Scientist: The target is the N-terminal region of a Streptomyces bifunctional DNA primase/polymerase: MPPGSIEVRTVAAGGWWDAVRAPLDLGVQALWHLGDDSGAVIRDGFGGRLYWMVPPGSAAGWDMPLVRVLGRGSHVVVPPVHRVMGPGLCWQIPPTREREWTDPSRLRAALRTALLSEASRTA

The starting nanobody, numbered sequentially, is: EVQLVESGGGLVQAGESLRLSCAASGSLSMYFMPGWYRQPPGKQREGVAAIFDNGTLAYAESVKGRFAISKANAKNTVYLQMNSLRPEDTAVYYCKVQNAYASYWGQGTQVTVSS

Co-folded model of the target and the binder:
């Protein structure tokens, strides 16, 4: 039984990283388009969202439906470092020394491709 | 360290069908986003189909309606049913799964579709 449920932390964005938030359905498609190029990703399974870590300020001015950039002034709920499974909050992809951030240009392109796919499905 | 072995490739004529299988050496429930990728001659590897944690499926636009991905967890196997094959589907097809830390690829199986 993992004790990690008591180690969830609220972390201010804008310091070490900003977060890019997408709904889970859109986000898993972006994750697929990124392939092995994704950096750290938090999954909020109950809230139905994915959060990518990006360099601070690097997603400023993004104007994509359903996608929200969380920078200075925002907070992100972060799972315990070793929680990589579960129905709720976990690391979809935990940070590593070599891949903490996702490249902003690659992430933006992946999200745009995912958005085009959702638009063609009608909703 | 899961190992993946693809099978079912071959030479077929346009319009025919093939079914690819990817047998995993370990439990597929330990991995997420099992999928199929392909590398056409002289081109970069591209995504073909994947199964997401929420049960939804993704397909490349070029294969929608013709290809179907599925898995059988009891057999630790991922499948790709390929119908109405076209010459442009000619490629080496790769199976991939991933966990939080790494992706694992098969060696690939050749699919060649002649006109």
């Amino acid at each position: 039984m993992p004790p990690g449920s008591i180690e969830v932390r609220t972390v201010a964005a804008g310091g070490w990283w900003d977060a890019v938030r997408a709904p889970l359905d859109l986000g898993v498609q972006a994750l697929w388009h990124l392939g092995d190029d994704s950096g750290a990703v938090i999954r909020d399974g109950f809230g139905g969202r994915l959060y990518w870590m990006v360099p601070p300020g690097s997603a400023a001015g993004w104007d994509m439906p359903l996608v929200r950039v969380l920078g200075r002034g925002s907070h992100v709920v972060v799972p315990p470092v070793h929680r990589v499974m579960g129905p709720g909050l976990c690391w979809q992809i935990p940070p590593t020394r070599e891949r903490e951030w996702t490249d902003p240009s690659r992430l933006r392109a992946a999200l745009r491709t995912a958005l085009l796919s959702e638009a063609s499905r009608t909703a | 360290e899961v190992q993946l072995v693809e099978s079912g490739g071959g030479l077929v004529q346009a319009g025919e069908s093939l079914r690819l299988s990817c047998a995993a050496s370990g439990s597929l429930s330990m991995y997420f986003m099992p999928g199929w990728y392909r590398q056409p001659p002289g081109k970069q590897r591209e995504g073909v189909a994947a199964i997401f944690d929420n049960g939804t499926l993704a397909y490349a636009e070029s294969v929608k309606g013709r290809f179907a991905i599925s898995k059988a967890n009891a057999k630790n196997t991922v499948y790709l049913q390929m119908n109405s094959l076209r010459p442009e589907d000619t490629a080496v097809y790769y199976c991939k799964v991933q966990n939080a830390y790494a992706s694992y690829w098969g060696q690939g199986t050749q699919v060649t579709v002649s006109s």

Colleague: All the structures and effects on binding here are model predictions, not measurements.

Scientist: What is the net effect of A50Y with F52L, both in CDR2?

Colleague: A large predicted loss in binding. In the starting design, Ala50 and Phe52 both rest against Trp32 on a target helix, and Phe52 also covers the target's Val28 and Gln29. The variant has no reliable pose. Tyrosine may crowd the tryptophan, or leucine may cover less of the helix.

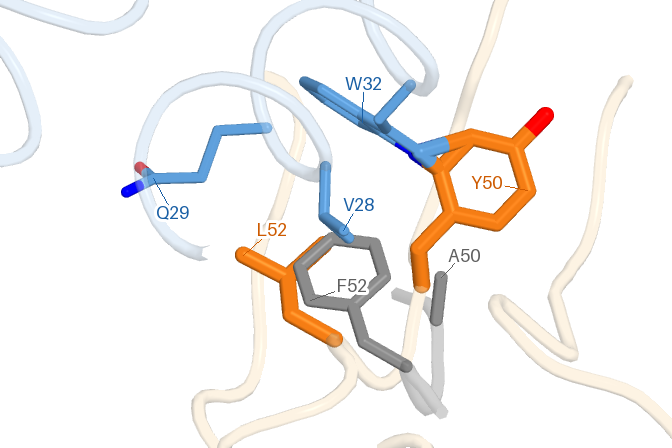
F52L and A50Y beside the target's Val28, Gln29 and Trp32, with old side chains gray, new ones orange and target residues blue. Throughout, dashed lines are the polar contacts of just the one model drawn; the discussion ignores those that don't recur across predictions.

Scientist: Is binding better after F32W in CDR1 and A100S in CDR3, or not?

Colleague: Not better; it's predicted to be worse. The binder's Phe32 packs against the target's Gln92, which the new tryptophan only grazes. Ser100 keeps alanine's contacts with the target's Val84 and Pro94, though a hydroxyl may suit those nonpolar neighbors less. Either substitution could be responsible.

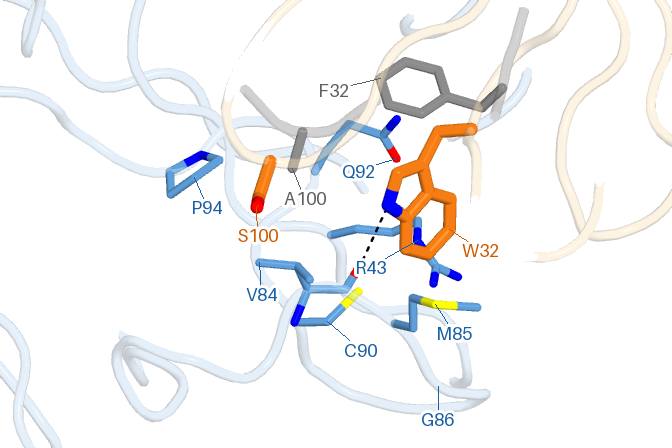
A100S and F32W near the target's Val84, Gln92 and Pro94.

Scientist: How would you classify the variant with D53Q in CDR2 and A100I?

Colleague: Strongly affinity-reducing, by prediction. The binder's Asp53 only brushes the target's Arg43 and Gln92, but glutamine removes a charge that could complement that arginine. Isoleucine adds branched bulk where alanine fitted. No dependable pose emerges to separate these possibilities.

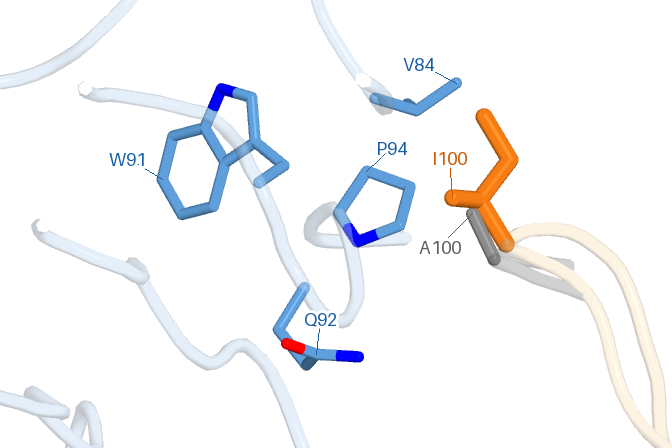
A100I laid onto the earlier pose, near the target's Val84, Trp91, Gln92 and Pro94.

Scientist: What does A100M alone do to binding?

Colleague: It brings a large predicted loss, and the model cannot place the binder confidently. Methionine is nonpolar and flexible, yet much longer than alanine, so I infer that room is limited beside the target's Val84 and Pro94.

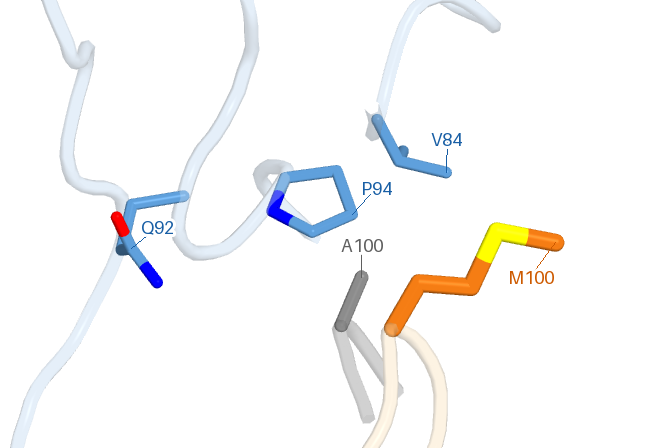
A100M laid onto the earlier pose, near the target's Val84, Gln92 and Pro94.

Scientist: Does binding improve with F32P and, in CDR2, Y59F?

Colleague: No, it's predicted to be far worse. Proline at binder position 32 gives up the aromatic packing on the target's Gln92 and just skims it and Arg43. Phe59, like the tyrosine before it, hardly meets the target's Trp32. Elsewhere, the binder's Phe52 loses the target's Gln29, its Ser103 loses a hydrogen bond to the target's Asp36, and its Lys64 approaches the target's like-charged Arg121. That suggests a shift across the interface.

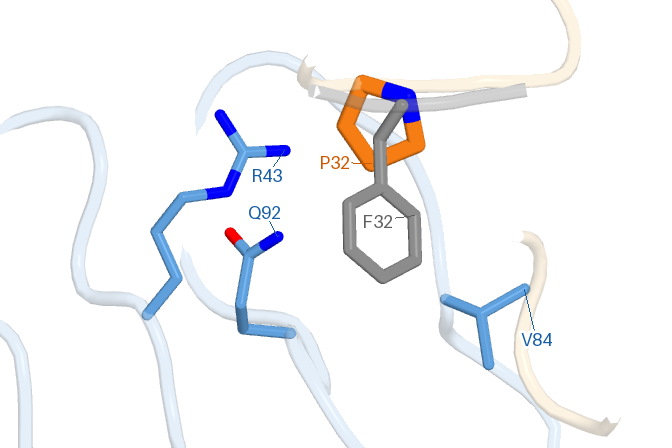
F32P near the target's Arg43, Val84 and Gln92, with the old binder laid onto the new pose.

Scientist: Is A50K with Y101L, in CDR3, affinity-enhancing, affinity-reducing or neutral?

Colleague: Sharply affinity-reducing in the model, with no trustworthy pose. Lysine puts a long, charged chain where a methyl group met the target's Trp32. Leucine removes the ring that lay against the target's Val84 and Pro94. Either could disturb the fit.

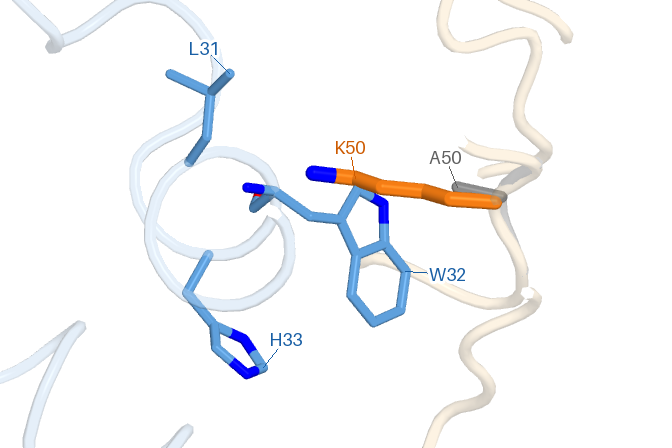
A50K laid onto the earlier pose, near the target's Leu31, Trp32 and His33.

Scientist: What is the net effect of Y101E?

Colleague: A large computed loss, leaving the pose uncertain. The binder's Tyr101 offers a broad face to the target's nonpolar Val84 and Pro94. Glutamate probably covers them poorly, and its charge would be costly to shield from water.

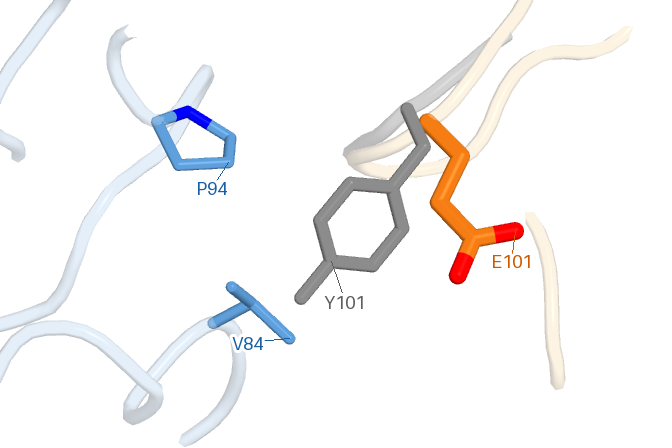
Y101E laid onto the earlier pose, beside the target's Val84 and Pro94.

Scientist: Is binding better after F52N and D53M?

Colleague: No, the prediction is far worse. Small, polar asparagine replaces the ring spanning the target's Val28, Gln29 and Trp32, while methionine removes the negative charge near its Arg43. Without a credible pose, I can't say which matters more.

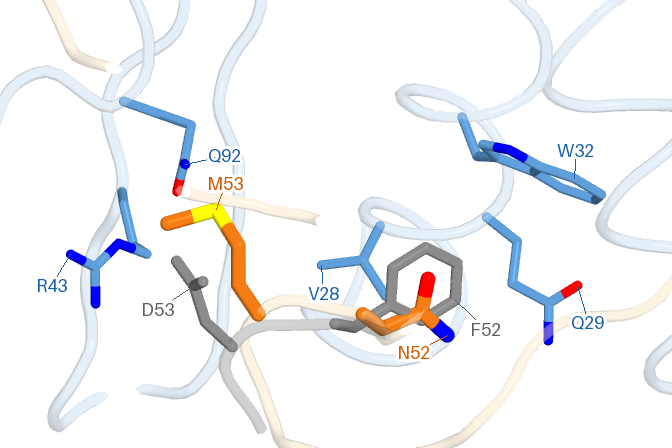
F52N and D53M laid onto the earlier pose, near the target's Val28, Gln29, Trp32 and Arg43.

Scientist: How would you classify A100G?

Colleague: Affinity-reducing, according to the model. Glycine loses alanine's packing on the target's Val84 and only lightly touches its Gln92, Ile93 and Pro94. The methyl group seems to fill useful space, and removing it may also loosen CDR3.

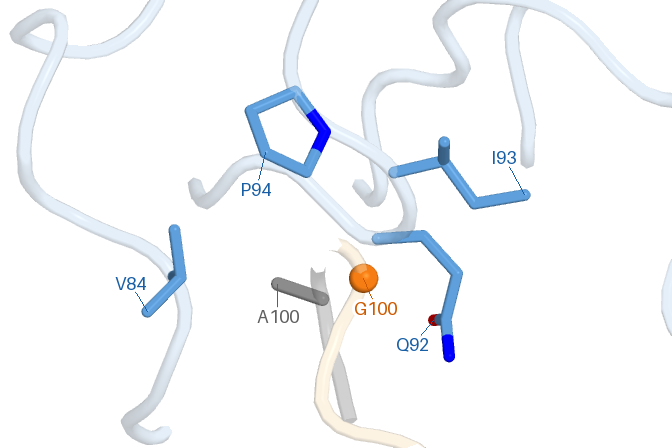
A100G near the target's Val84, Gln92, Ile93 and Pro94.

Scientist: What happens to binding with A100Y?

Colleague: A large net loss is predicted, with no settled pose. As with methionine, the likely explanation is too much side chain for the space alanine occupies against the target's Val84 and Pro94.

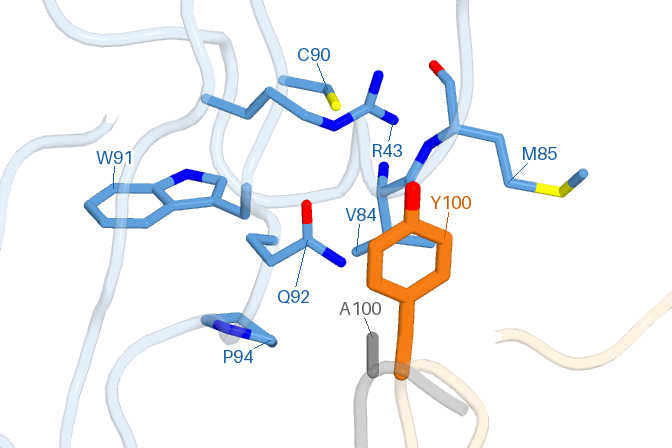
A100Y laid onto the earlier pose, near the target's Val84, Trp91, Gln92 and Pro94.

Scientist: Is F52N with S103Q, in CDR3, better or not?

Colleague: It's expected to bind far worse. Asparagine again takes the ring away from the target helix. The binder's Ser103 hydrogen-bonds to the target's Asp36, and the longer glutamine may not reproduce that geometry. The pose is unreliable, so both explanations remain open.

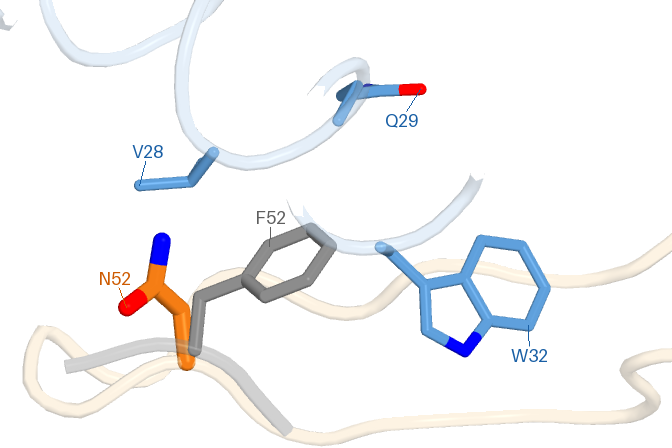
F52N laid onto the earlier pose, beside the target's Val28, Gln29 and Trp32.

Scientist: Which class does A50Q fall into?

Colleague: Strongly affinity-reducing, as modelled, with no convincing pose. This isolates binder position 50, where alanine sits against the target's Trp32. Glutamine, lysine and tyrosine are all larger, which suggests that the tryptophan needs the room alanine leaves.

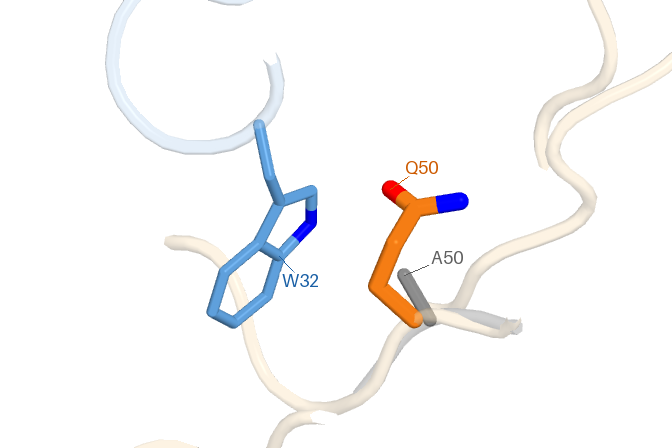
A50Q laid onto the earlier pose, beside the target's Trp32.

Scientist: What is the net effect of Q98R, in CDR3?

Colleague: A predicted gain in binding, making this the running best. The binder's Gln98 has no persistent target contact. Arginine forms a salt bridge with the target's Asp36 and packs against its Ile93. Its length and positive charge appear to suit an acidic loop residue that already pairs with the binder's Lys96.

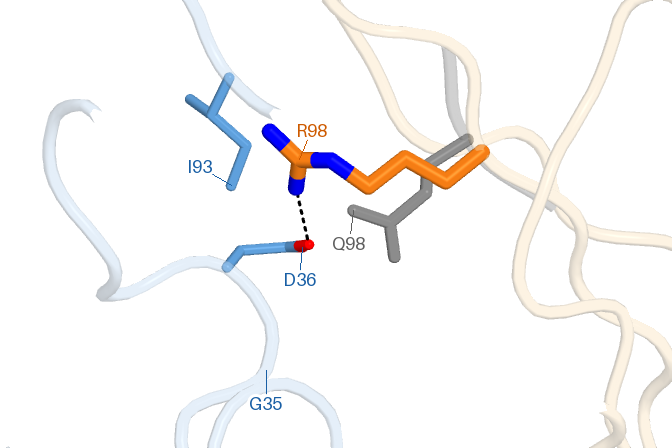
Q98R near the target's Gly35, Asp36 and Ile93.

Scientist: Building on that, is binding better after F32G and R98K?

Colleague: No, it's computed to be far worse, and the pose becomes uncertain. Glycine removes the ring that met the target's Gln92. Lysine keeps the charge, but is shorter than arginine and may engage the target's Asp36 and Ile93 less well. This pair doesn't show whether lysine alone would serve.

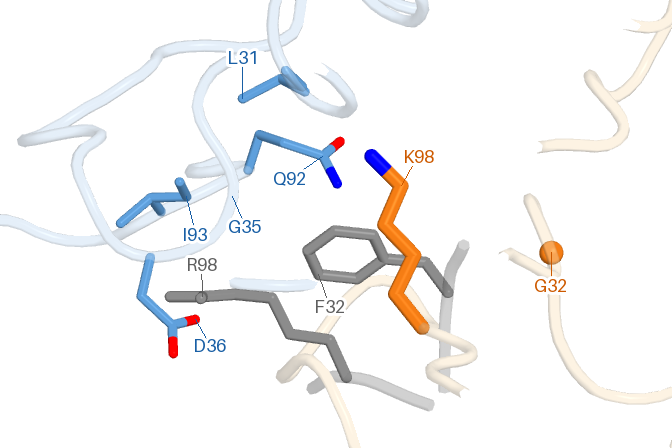
R98K and F32G near the target's Leu31, Asp36, Gln92 and Ile93.

Scientist: How would you classify F52Y with Y101V?

Colleague: Strongly affinity-reducing in the prediction, with no firm pose. Tyrosine keeps the ring at binder position 52 but adds a hydroxyl near the target helix. Valine offers much less surface to the target's Val84 and Pro94. That fits the other losses at binder position 101, though it doesn't clear the hydroxyl.

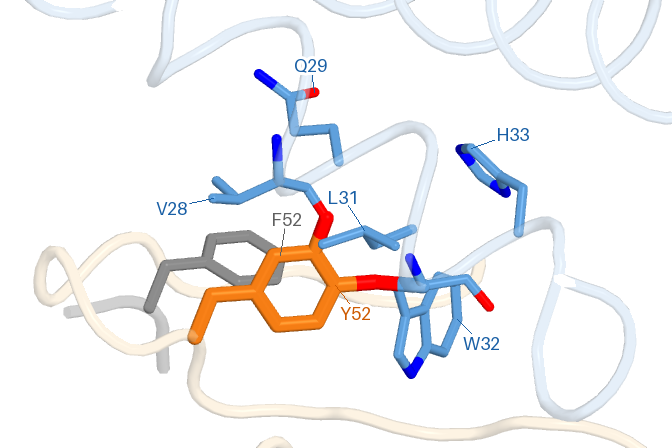
F52Y beside the target's Val28, Gln29 and Trp32.

Scientist: What is the net effect of M30L and P34L, around CDR1?

Colleague: A predicted gain, and both join Q98R in the running best. The binder's Met30 packs on the target's Met85, whereas neither leucine, nor the old Pro34, touches the target steadily. Elsewhere, the binder's Phe32 gains the target's Ile93, and its Thr56 gains the target's Val28 and Gln29. Its Met33 loses the target's Trp32, and its Arg98 loses the salt bridge. The contacts don't clearly explain the gain; replacing proline may let the loop settle differently.

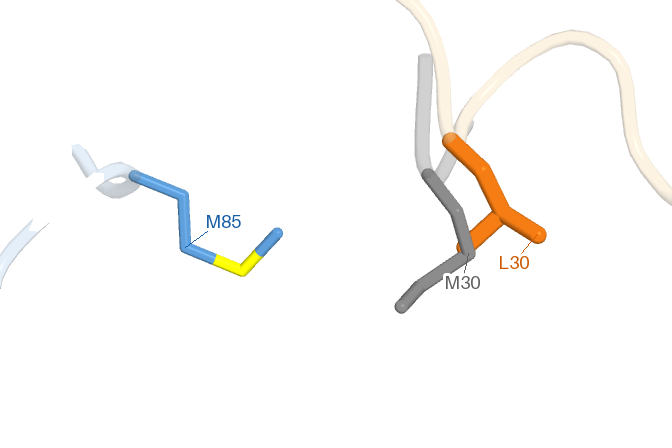
M30L beside the target's Met85.

Scientist: On that background, does A100L with Y101M bind better?

Colleague: No, far worse by prediction, with no reliable placement. Leucine enlarges the alanine that meets the target's Val84, and methionine replaces the ring lying on its Val84 and Pro94. Both are hydrophobic, so shape probably matters here as well as greasiness.

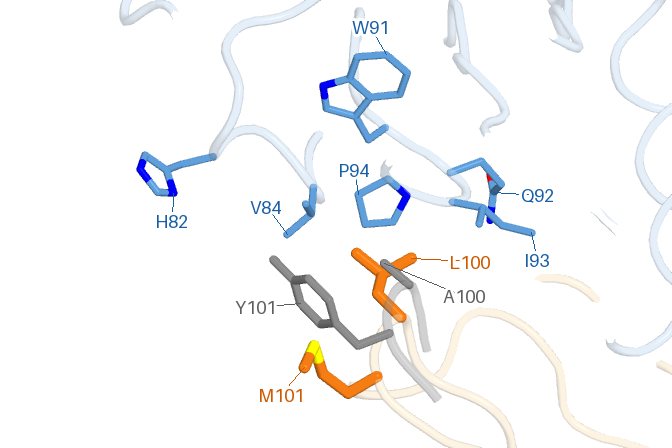
A100L and Y101M near the target's Val84, Trp91, Gln92 and Pro94.

Scientist: How would you classify F32W with A58V, in CDR2?

Colleague: Affinity-enhancing, by prediction, so both carry forward. The binder's new Trp32 keeps phenylalanine's packing on the target's Gln92 and Ile93, reaches its Leu31, and hydrogen-bonds to the backbone of its Gln92. Val58 keeps alanine's contact with the target's Trp32 and adds its Gln29.

The binder's Arg98 regains its salt bridge, and its framework Tyr37 switches from hydrogen bonding to packing on the target's Trp32. Its Asn54 loses a hydrogen bond to the target's Asp25, and its Thr56 loses the target's Gln29. Neither substitution can take sole credit. F32W fared worse alongside A100S, so its partner or the reshaped CDR1 may matter.

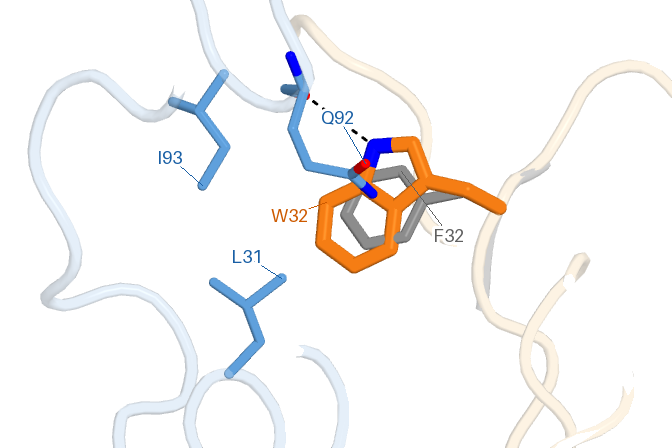
F32W beside the target's Leu31, Gln92 and Ile93.

Scientist: Which design is best overall?

Colleague: That variant, carrying M30L, F32W, P34L, A58V and Q98R. It has a confidently modelled interface and is predicted to bind far better than the start: EVQLVESGGGLVQAGESLRLSCAASGSLSLYWMLGWYRQPPGKQREGVAAIFDNGTLVYAESVKGRFAISKANAKNTVYLQMNSLRPEDTAVYYCKVRNAYASYWGQGTQVTVSS

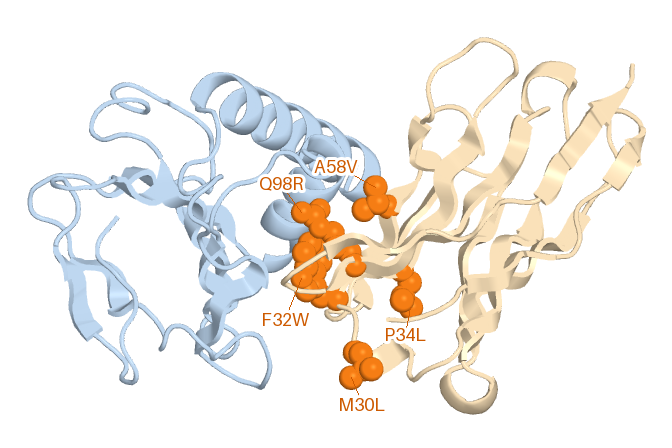
The final complex, with the target pale blue, the binder pale orange and side chains that differ from the start as orange spheres.

Scientist: What does this target want from a binder?

Colleague: The predictions favor close nonpolar packing around the target helix at Val28, Gln29 and Trp32. The binder supplies it with a small Ala50, aromatic Tyr37 and Phe52, and a compact Val58. At binder position 32, they favor a large ring against the target's Leu31, Gln92 and Ile93, with tryptophan adding a backbone hydrogen bond in the final setting. The target's Val84 and Pro94 are best served by the binder's Ala100 and Tyr101.

Among polar contacts, they favor the binder's Lys96, Arg98 and Ser103 around the target's Asp36. In the final model, the binder's Asp53 also pairs with the target's Arg43, and its Thr56 hydrogen-bonds to the target's Asp25.

They disfavor enlarging binder position 50 or 100, glycine at 100, and glutamate at 101. Removing the aromatic ring at 32 or 52 also looks risky, though that evidence comes only from paired substitutions.